Changing a nanobody against a Frankia acyl carrier protein

The target, an acyl carrier protein from Frankia or one domain of it: MNTVDDLMTIIRDEIGLPVTSADAQLPLTDVVGWDSVHLLALCVILERETAQPISLPEVLEASTLQEIFDVAVGAERA

The starting nanobody: QVQLQESGGGLVQAGGSLRLSCAGSGRTFGIETMAWFRQAPGKEREFVSSIRWSDGLAVYRDSVKGRFTIARDNAANAVYLQMNSLKPEDTAVYYCAALAGPTDDVYWGQGTQVTVSS

Predicted starting complex, target first:
Amino acid sequence: MNTVDDLMTIIRDEIGLPVTSADAQLPLTDVVGWDSVHLLALCVILERETAQPISLPEVLEASTLQEIFDVAVGAERA
Amino acid sequence: QVQLQESGGGLVQAGGSLRLSCAGSGRTFGIETMAWFRQAPGKEREFVSSIRWSDGLAVYRDSVKGRFTIARDNAANAVYLQMNSLKPEDTAVYYCAALAGPTDDVYWGQGTQVTVSS
């Protein structure tokens, strides 16, 4: 996973929310249809995509989709 | 403490339909969202659909849009998944999940097997 656009494609396909890169900096509470169950689903997907464990506490502290992306990329590069 | 019980699974031919039910019991105070996940043998559990408890907003993974419909019954603390036009790739154990309480505690059911034969 290389860009935030890759994350948006995953969310559209596997979760079904109509997000684009324009939503990356929105507070998650402003992302249309976003719910904490989607965060649960996303953690499983991100572990598959990065081949790294994803820290649920770090993801729970994220306020935007960009921050979730940064956690996933950070785990991959670490 | 929330207890969830799924039902309605079974064996069906491709193109067929099933209706899954998930009933919540116990202390169900503060449910925010109910959802369906599924897990096929040798695969990770994947999101299928969710429904927001407050307004009924439904979300579906792309591969089931137009085929599956999630519905809620707030009075019964229940959620349903109507599955139409079933395909062999829909074969999985289907799990009901509920998110509740101020810390988004996650509760899971035991799962119900859905098998779609070609």
């Amino acid at each position: 996973m290389n860009t935030v656009d890759d994350l948006m494609t995953i969310i559209r396909d596997e979760i079904g929310l109509p997000v684009t890169s324009a939503d990356a900096q929105l507070p998650l509470t402003d992302v249309v249809g976003w719910d904490s169950v989607h965060l649960l689903a996303l953690c499983v997907i991100l572990e598959r995509e990065t081949a790294q464990p994803i820290s649920l506490p770090e993801v729970l502290e994220a306020s935007t989709l960009q921050e979730i992306f940064d956690v996933a990329v950070g785990a991959e590069r670490a | 403490q929330v207890q969830l019980q799924e039902s309605g699974g079974g064996l069906v031919q491709a193109g067929g339909s099933l209706r899954l039910s998930c009933a919540g019991s116990g202390r169900t105070f503060g449910i925010e969202t109910m959802a369906w996940f599924r897990q096929a043998p040798g695969k990770e559990r994947e999101f299928v659909s969710s429904i927001r408890w407050s307004d009924g907003l439904a979300v579906y993974r792309d591969s089931v849009k137009g085929r599956f419909t999630i519905a809620r019954d707030n009075a019964a603390n229940a959620v349903y998944l109507q599955m139409n036009s079933l395909k062999p790739e829909d074969t999985a154990v289907y799990y009901c999940a509920a998110l509740a309480g101020p810390t988004d505690d996650v509760y899971w059911g035991q799962g119900t097997q859905v098998t779609v034969s070609s």

The site combines helical target residues, including Ser36, Val37, His38 and Leu40, with loop residues such as Gly16 and Asp35. The nanobody meets it with its framework and its binding loops, CDR1, CDR2 and CDR3. Numbering is sequential along each chain, and residues are the binder's unless marked as the target's.

All structures and binding changes here are computed, not measured. Each round alters the best design so far, called the reference.

What happens with Ser50 to Thr and Arg52 to Gln in CDR2, plus Leu99 to Ser in CDR3? The set is predicted to impair binding and is dropped. Thr50 keeps the hydrogen bond to target His38, and position 52 remains peripheral. Ser99 trades packing against target Ser36 and Val37 for a hydrogen bond to target Asp35. The lost packing may matter, but no change is tested alone.

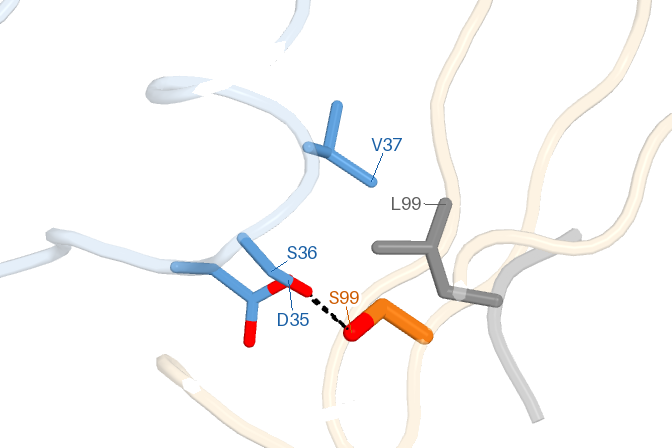
Leu99 to Ser, with the old side chain gray, the new one orange, and target Asp35, Ser36 and Val37 blue. Dashes in these pictures mark polar contacts in a single prediction; the text follows the consensus of the predictions, so the two can differ.

How does Phe29 to Asp in CDR1 fare? It is predicted to impair binding greatly. Phe29 has no steady target contact, yet the variant cannot be placed reliably on the target. The contacts do not explain this; perhaps the ring supports the loop's shape.

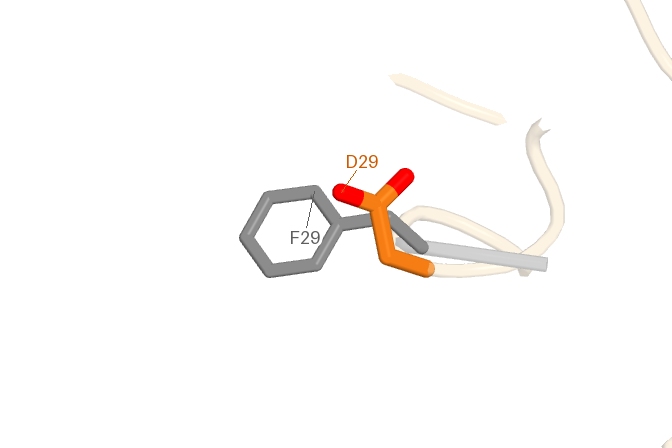
Phe29 to Asp, with no target residue near enough to draw.

What about Thr33 to Leu, Ser50 to Trp and Asp104 to Tyr, one in each loop? Predicted binding is severely impaired, and no dependable complex emerges. The original residues hydrogen-bond to target Asp35, His38 and Ser36, respectively, and bulkier, greasier side chains plausibly suit these polar partners poorly.

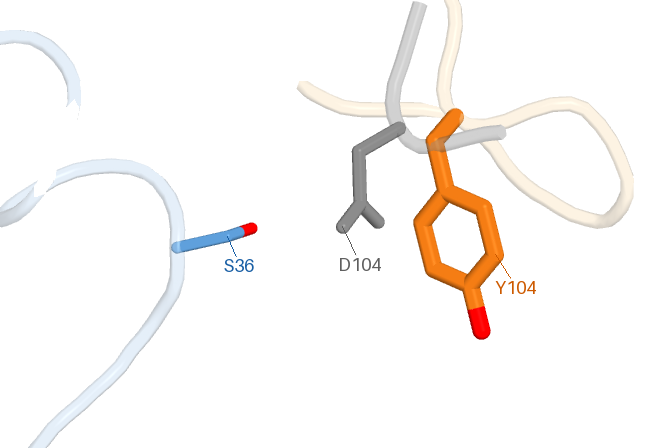
Asp104 to Tyr beside target Ser36, with the variant laid onto the reference pose.

What follows from Thr33 to Met, Leu99 to Tyr and Asp104 to Arg? These too are predicted to impair binding greatly. The old residues cover target Asp35, Ser36 and Val37. Every replacement is larger, so crowding is possible, though the variant's position is too uncertain to tell.

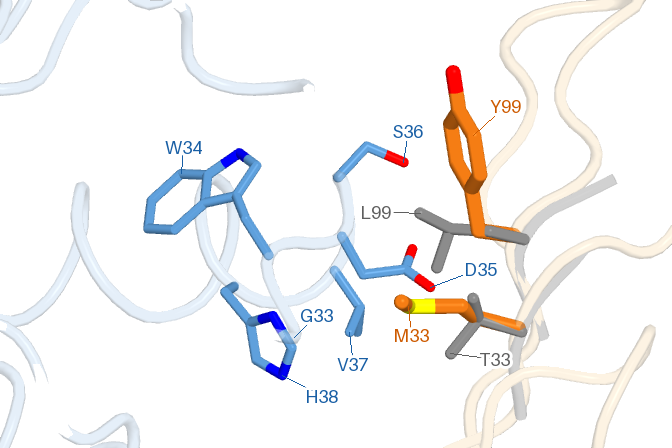
Thr33 to Met and Leu99 to Tyr, laid onto the reference pose near target Gly33 through His38.

Does Ala58 to Thr in CDR2 matter? Predicted binding is about the same, so the reference stays. The modelled nanobody sits differently, but neither side chain makes steady contact with the target.

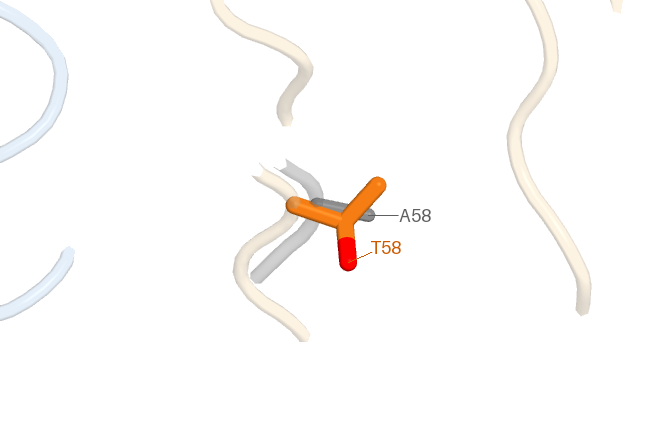
Ala58 to Thr, with the old binder laid onto the new pose and no target residue nearby.

And the neighbouring Leu57 to Gln? This change is predicted to impair binding sharply, leaving no trustworthy bound arrangement. Leu57 only grazes target Gly33, so its contacts do not account for so large a loss.

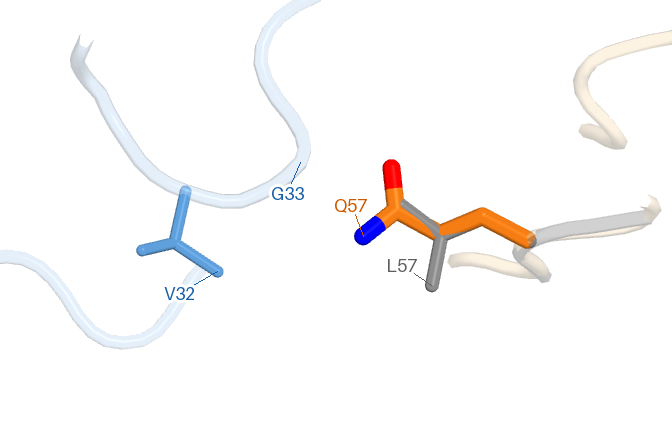
Leu57 to Gln, laid onto the reference pose near target Val32 and Gly33.

What does Ser50 to Arg do? The model predicts greatly impaired binding and cannot settle on a placement. Serine's small hydroxyl group hydrogen-bonds to target His38, and a long, charged arginine probably lacks room there. That would also fit the earlier result with tryptophan.

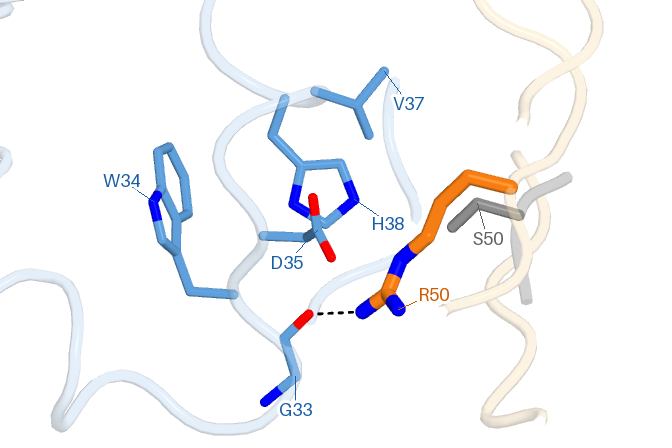
Ser50 to Arg among target Gly33, Trp34, Asp35, Val37 and His38.

How do Val59 to Ile in CDR2, and Thr103 to Tyr and Asp104 to Glu in CDR3, work together? They are predicted to improve binding, and all enter the reference. Ile59 rests against target Gly16, Leu17 and His38, as valine does. Tyr103 reaches target Leu60, where threonine has no steady contact, while Glu104 gives up the hydrogen bond to target Ser36. Elsewhere, Pro102 settles against that serine, and Glu32 nears the like-charged target Asp35. Added packing may outweigh these costs, but no single change can take the credit.

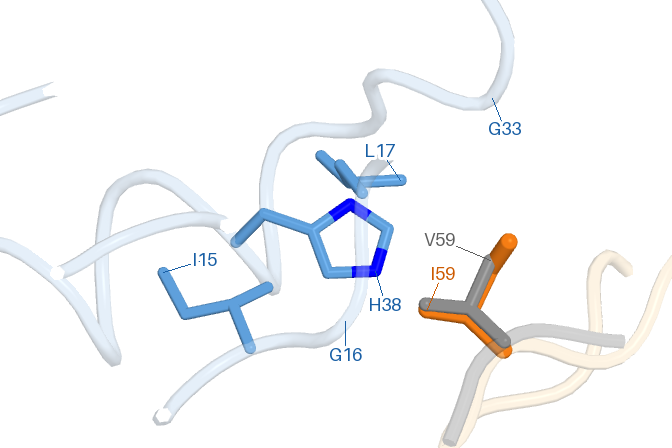
Val59 to Ile near target Ile15, Gly16, Leu17, Gly33 and His38.

What comes of Leu57 to Pro with Leu99 to Val? The pair is predicted to impair binding and is not kept. Pro57 loses a faint touch on target Gly33, and the shorter Val99 retains target Val37 but no longer meets target Ser36. Either reduced packing or proline's backbone constraint could be responsible.

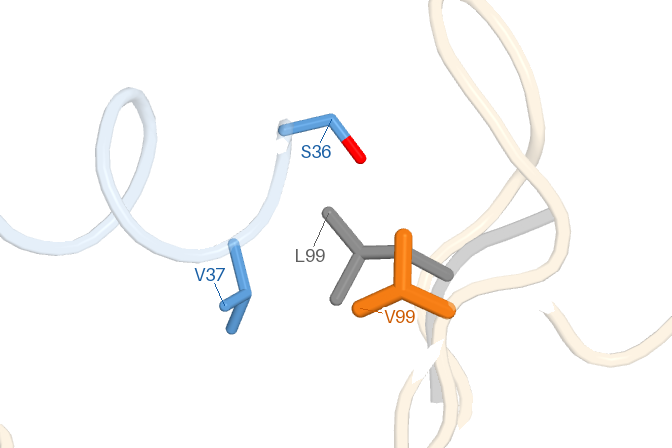
Leu99 to Val beside target Ser36 and Val37.

What is the effect of Glu32 to Arg in CDR1? In this reference, it is predicted to impair binding greatly. Glu32 lies near target Asp35, so a positive charge should relieve repulsion, yet no reliable complex results. The contacts offer no explanation.

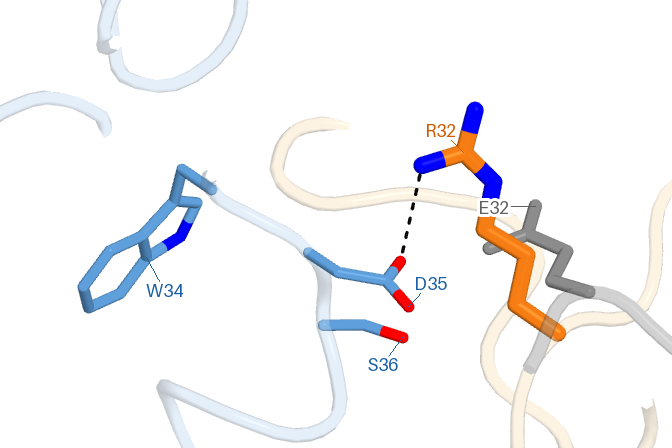
Glu32 to Arg near target Trp34, Asp35 and Ser36.

How about Ala35 to Phe in CDR1, with Gly101 to Asn and Pro102 to Ile in CDR3? Predicted binding is heavily impaired, and the placement becomes uncertain. In the reference, Ala35 skims target Val37, while Gly101 brushes target Ser36 and Pro102 presses against it. Extra bulk or an altered loop shape could disturb this fit.

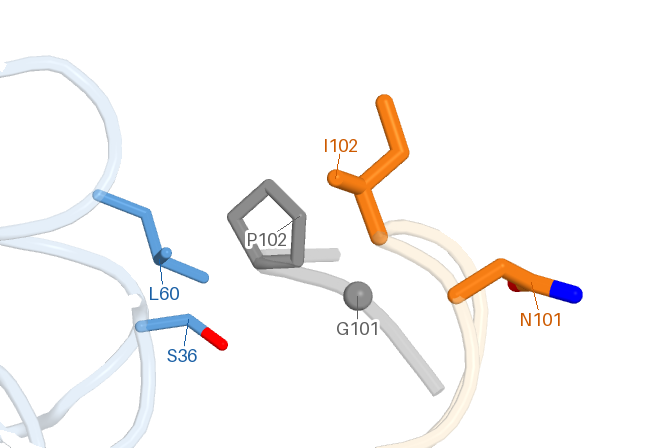
Pro102 to Ile and Gly101 to Asn, laid onto the reference pose near target Ser36 and Leu60.

Where does Leu99 to Thr lead? It is predicted to improve binding and joins the reference. Leucine packs against target Ser36 and Val37; threonine packs against target Asp35 and Val37 and hydrogen-bonds to target Ser36. Having both a methyl and a hydroxyl probably suits this partly polar patch. Serine and valine each offer only one of these kinds of group, although both were tried alongside other changes.

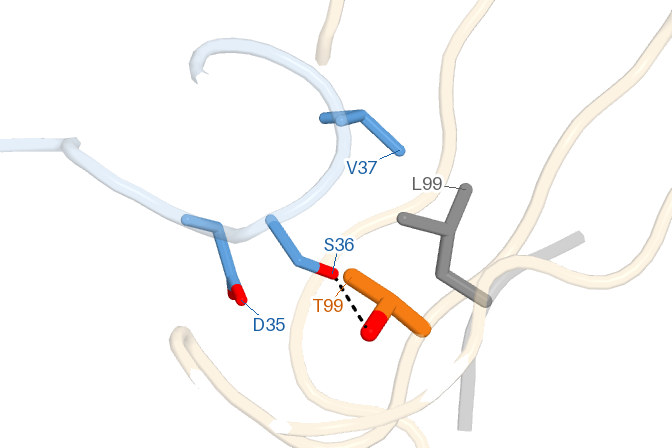
Leu99 to Thr beside target Asp35, Ser36 and Val37.

What if CDR3 takes Gly101 to Arg, Pro102 to Leu and Asp105 to Phe? A large impairment of binding is predicted, with no credible docking. In the reference, the Gly101 backbone hydrogen-bonds to target Ser36, Pro102 lies against target Asp35, and Asp105 just reaches target Ser36. Larger side chains may prevent this close approach.

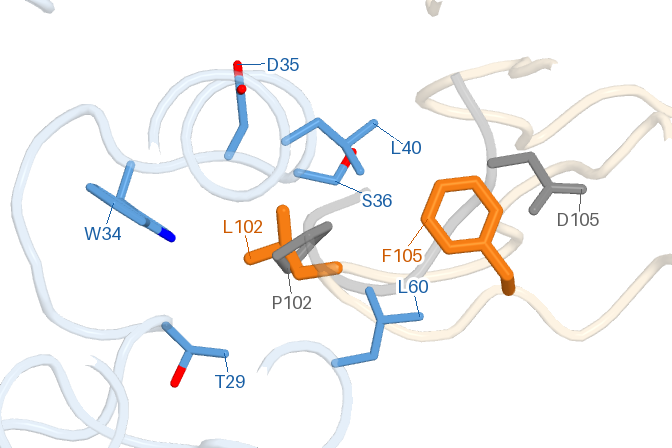
Pro102 to Leu and Asp105 to Phe, with target residues including Asp35, Ser36 and Leu40.

How does Glu32 to Arg fare alongside Ile59 to Val? The pair is predicted to improve binding and becomes the reference. Arg32 replaces the like-charge pairing with a salt bridge to target Asp35 and hydrogen-bonds to the backbone of target Trp34. Val59 keeps target Gly16 and Leu17 but loses target Gly33, and Arg61 gains a salt bridge to target Glu14. Charge matching plausibly helps, yet the same arginine fared badly earlier, so its effect seems to depend on Thr99, Val59 or both.

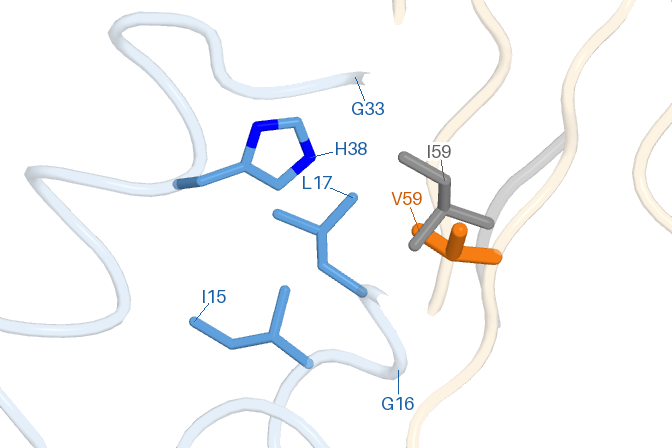
Ile59 to Val near target Ile15, Gly16, Leu17, Gly33 and His38.

What does Tyr103 to Phe bring? Binding is predicted to stay about level, and tyrosine remains. By now Tyr103 only brushes a patch including target Leu28 and Leu60. Phenylalanine packs against target Leu28, and the missing hydroxyl appears unimportant.

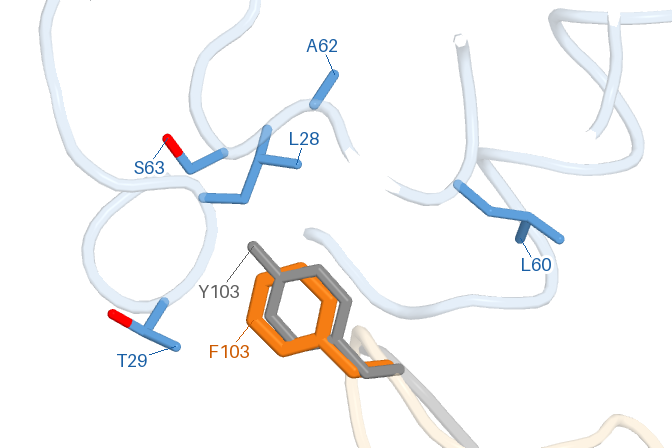
Tyr103 to Phe near target Leu28, Thr29, Leu60, Ala62 and Ser63.

What happens with Arg32 to Thr and Pro102 to Ala? Predicted binding is essentially unchanged, so neither is kept. Thr32 forfeits the salt bridge and the bond to target Trp34 but hydrogen-bonds to target Asp35. The Ala102 backbone also bonds to that aspartate, which proline touches only lightly. These gains may offset the losses.

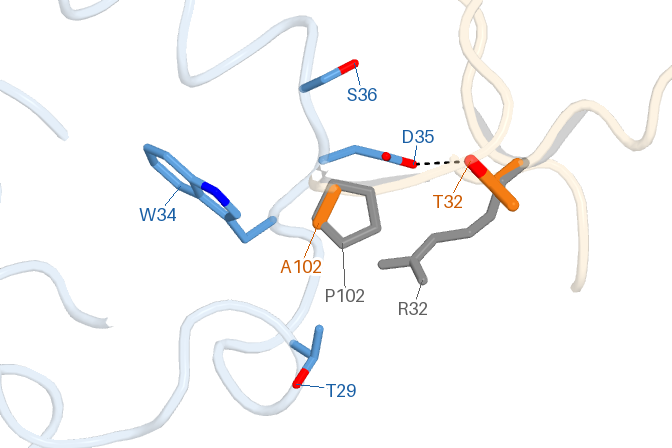
Pro102 to Ala and Arg32 to Thr near target Thr29, Trp34, Asp35 and Ser36.

Do Val59 to Ala and Asp105 to Asn make a difference? The model predicts much the same binding, and the reference stands. Alanine still meets target Gly16 and Leu17, and position 105 stays at the fringe of target Ser36, charged or not.

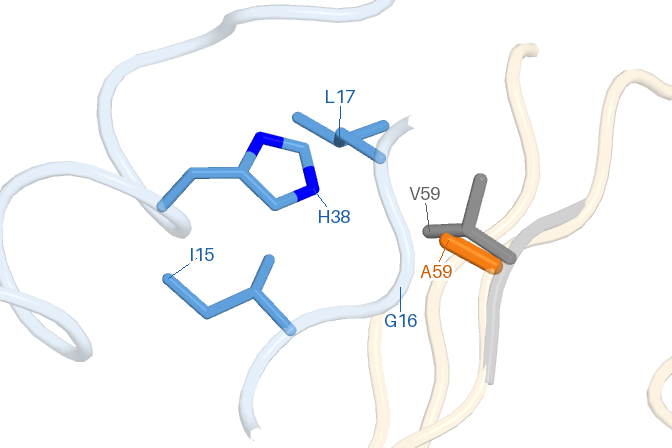
Val59 to Ala near target Ile15, Gly16, Leu17 and His38.

What about Arg32 to Tyr with Gly101 to Ala? They are predicted to impair binding and are dropped. Tyr32 lies against target Asp35 but cannot form the salt bridge. Ala101 loses glycine's backbone hydrogen bonds to target Asp35 and Ser36, and a new backbone bond from Pro102 to that serine apparently does not compensate.

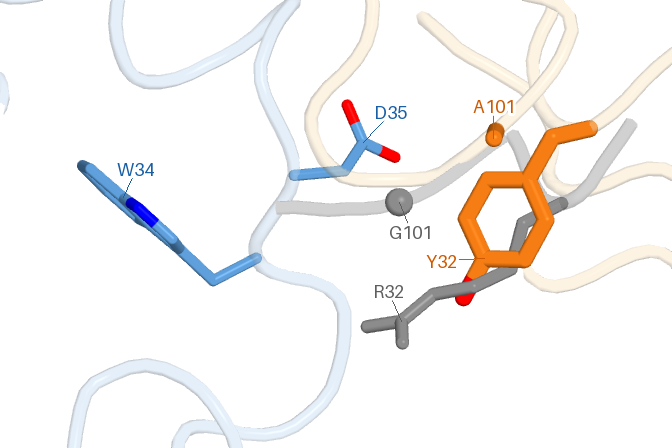
Arg32 to Tyr and Gly101 to Ala beside target Trp34 and Asp35.

The best design overall carries Glu32 to Arg, Leu99 to Thr, Thr103 to Tyr and Asp104 to Glu. Its interface is confidently modelled, and its predicted binding is greatly improved over the start.

Its sequence: QVQLQESGGGLVQAGGSLRLSCAGSGRTFGIRTMAWFRQAPGKEREFVSSIRWSDGLAVYRDSVKGRFTIARDNAANAVYLQMNSLKPEDTAVYYCAATAGPYEDVYWGQGTQVTVSS

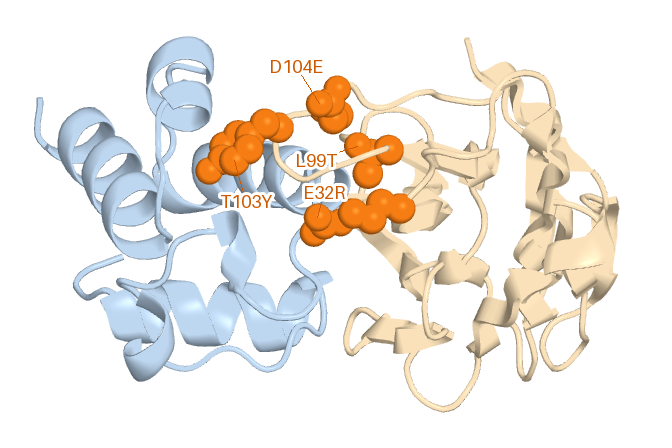
The final complex, with the target pale blue, the binder pale orange and side chains that differ from the start as orange spheres.

The predictions favor polar partners around target Asp35 and Ser36. Thr99 is the only gain shown by a lone change. Thr33 and the Gly101 backbone supply hydrogen bonds, as does Arg32 in the company of Thr99 and Val59, though Thr32 paired with Ala102 does about as well. A small Ser50 suits target His38.

Phe37, Phe47 and Val106 provide hydrophobic cover for target Ile15, Val37, Leu40 and Ala41, and Arg61 pairs with target Glu14, although none of these is varied. Position 59 accepts a modest nonpolar side chain, and position 103 either tyrosine or phenylalanine.

The predictions disfavor Asp29, Gln57 and bulk at position 50. On the evidence of combined changes only, they also argue against large side chains at positions 33, 35, 99, 101 and 102, where the binder seems best served by compact residues close to target Asp35, Ser36 and Val37.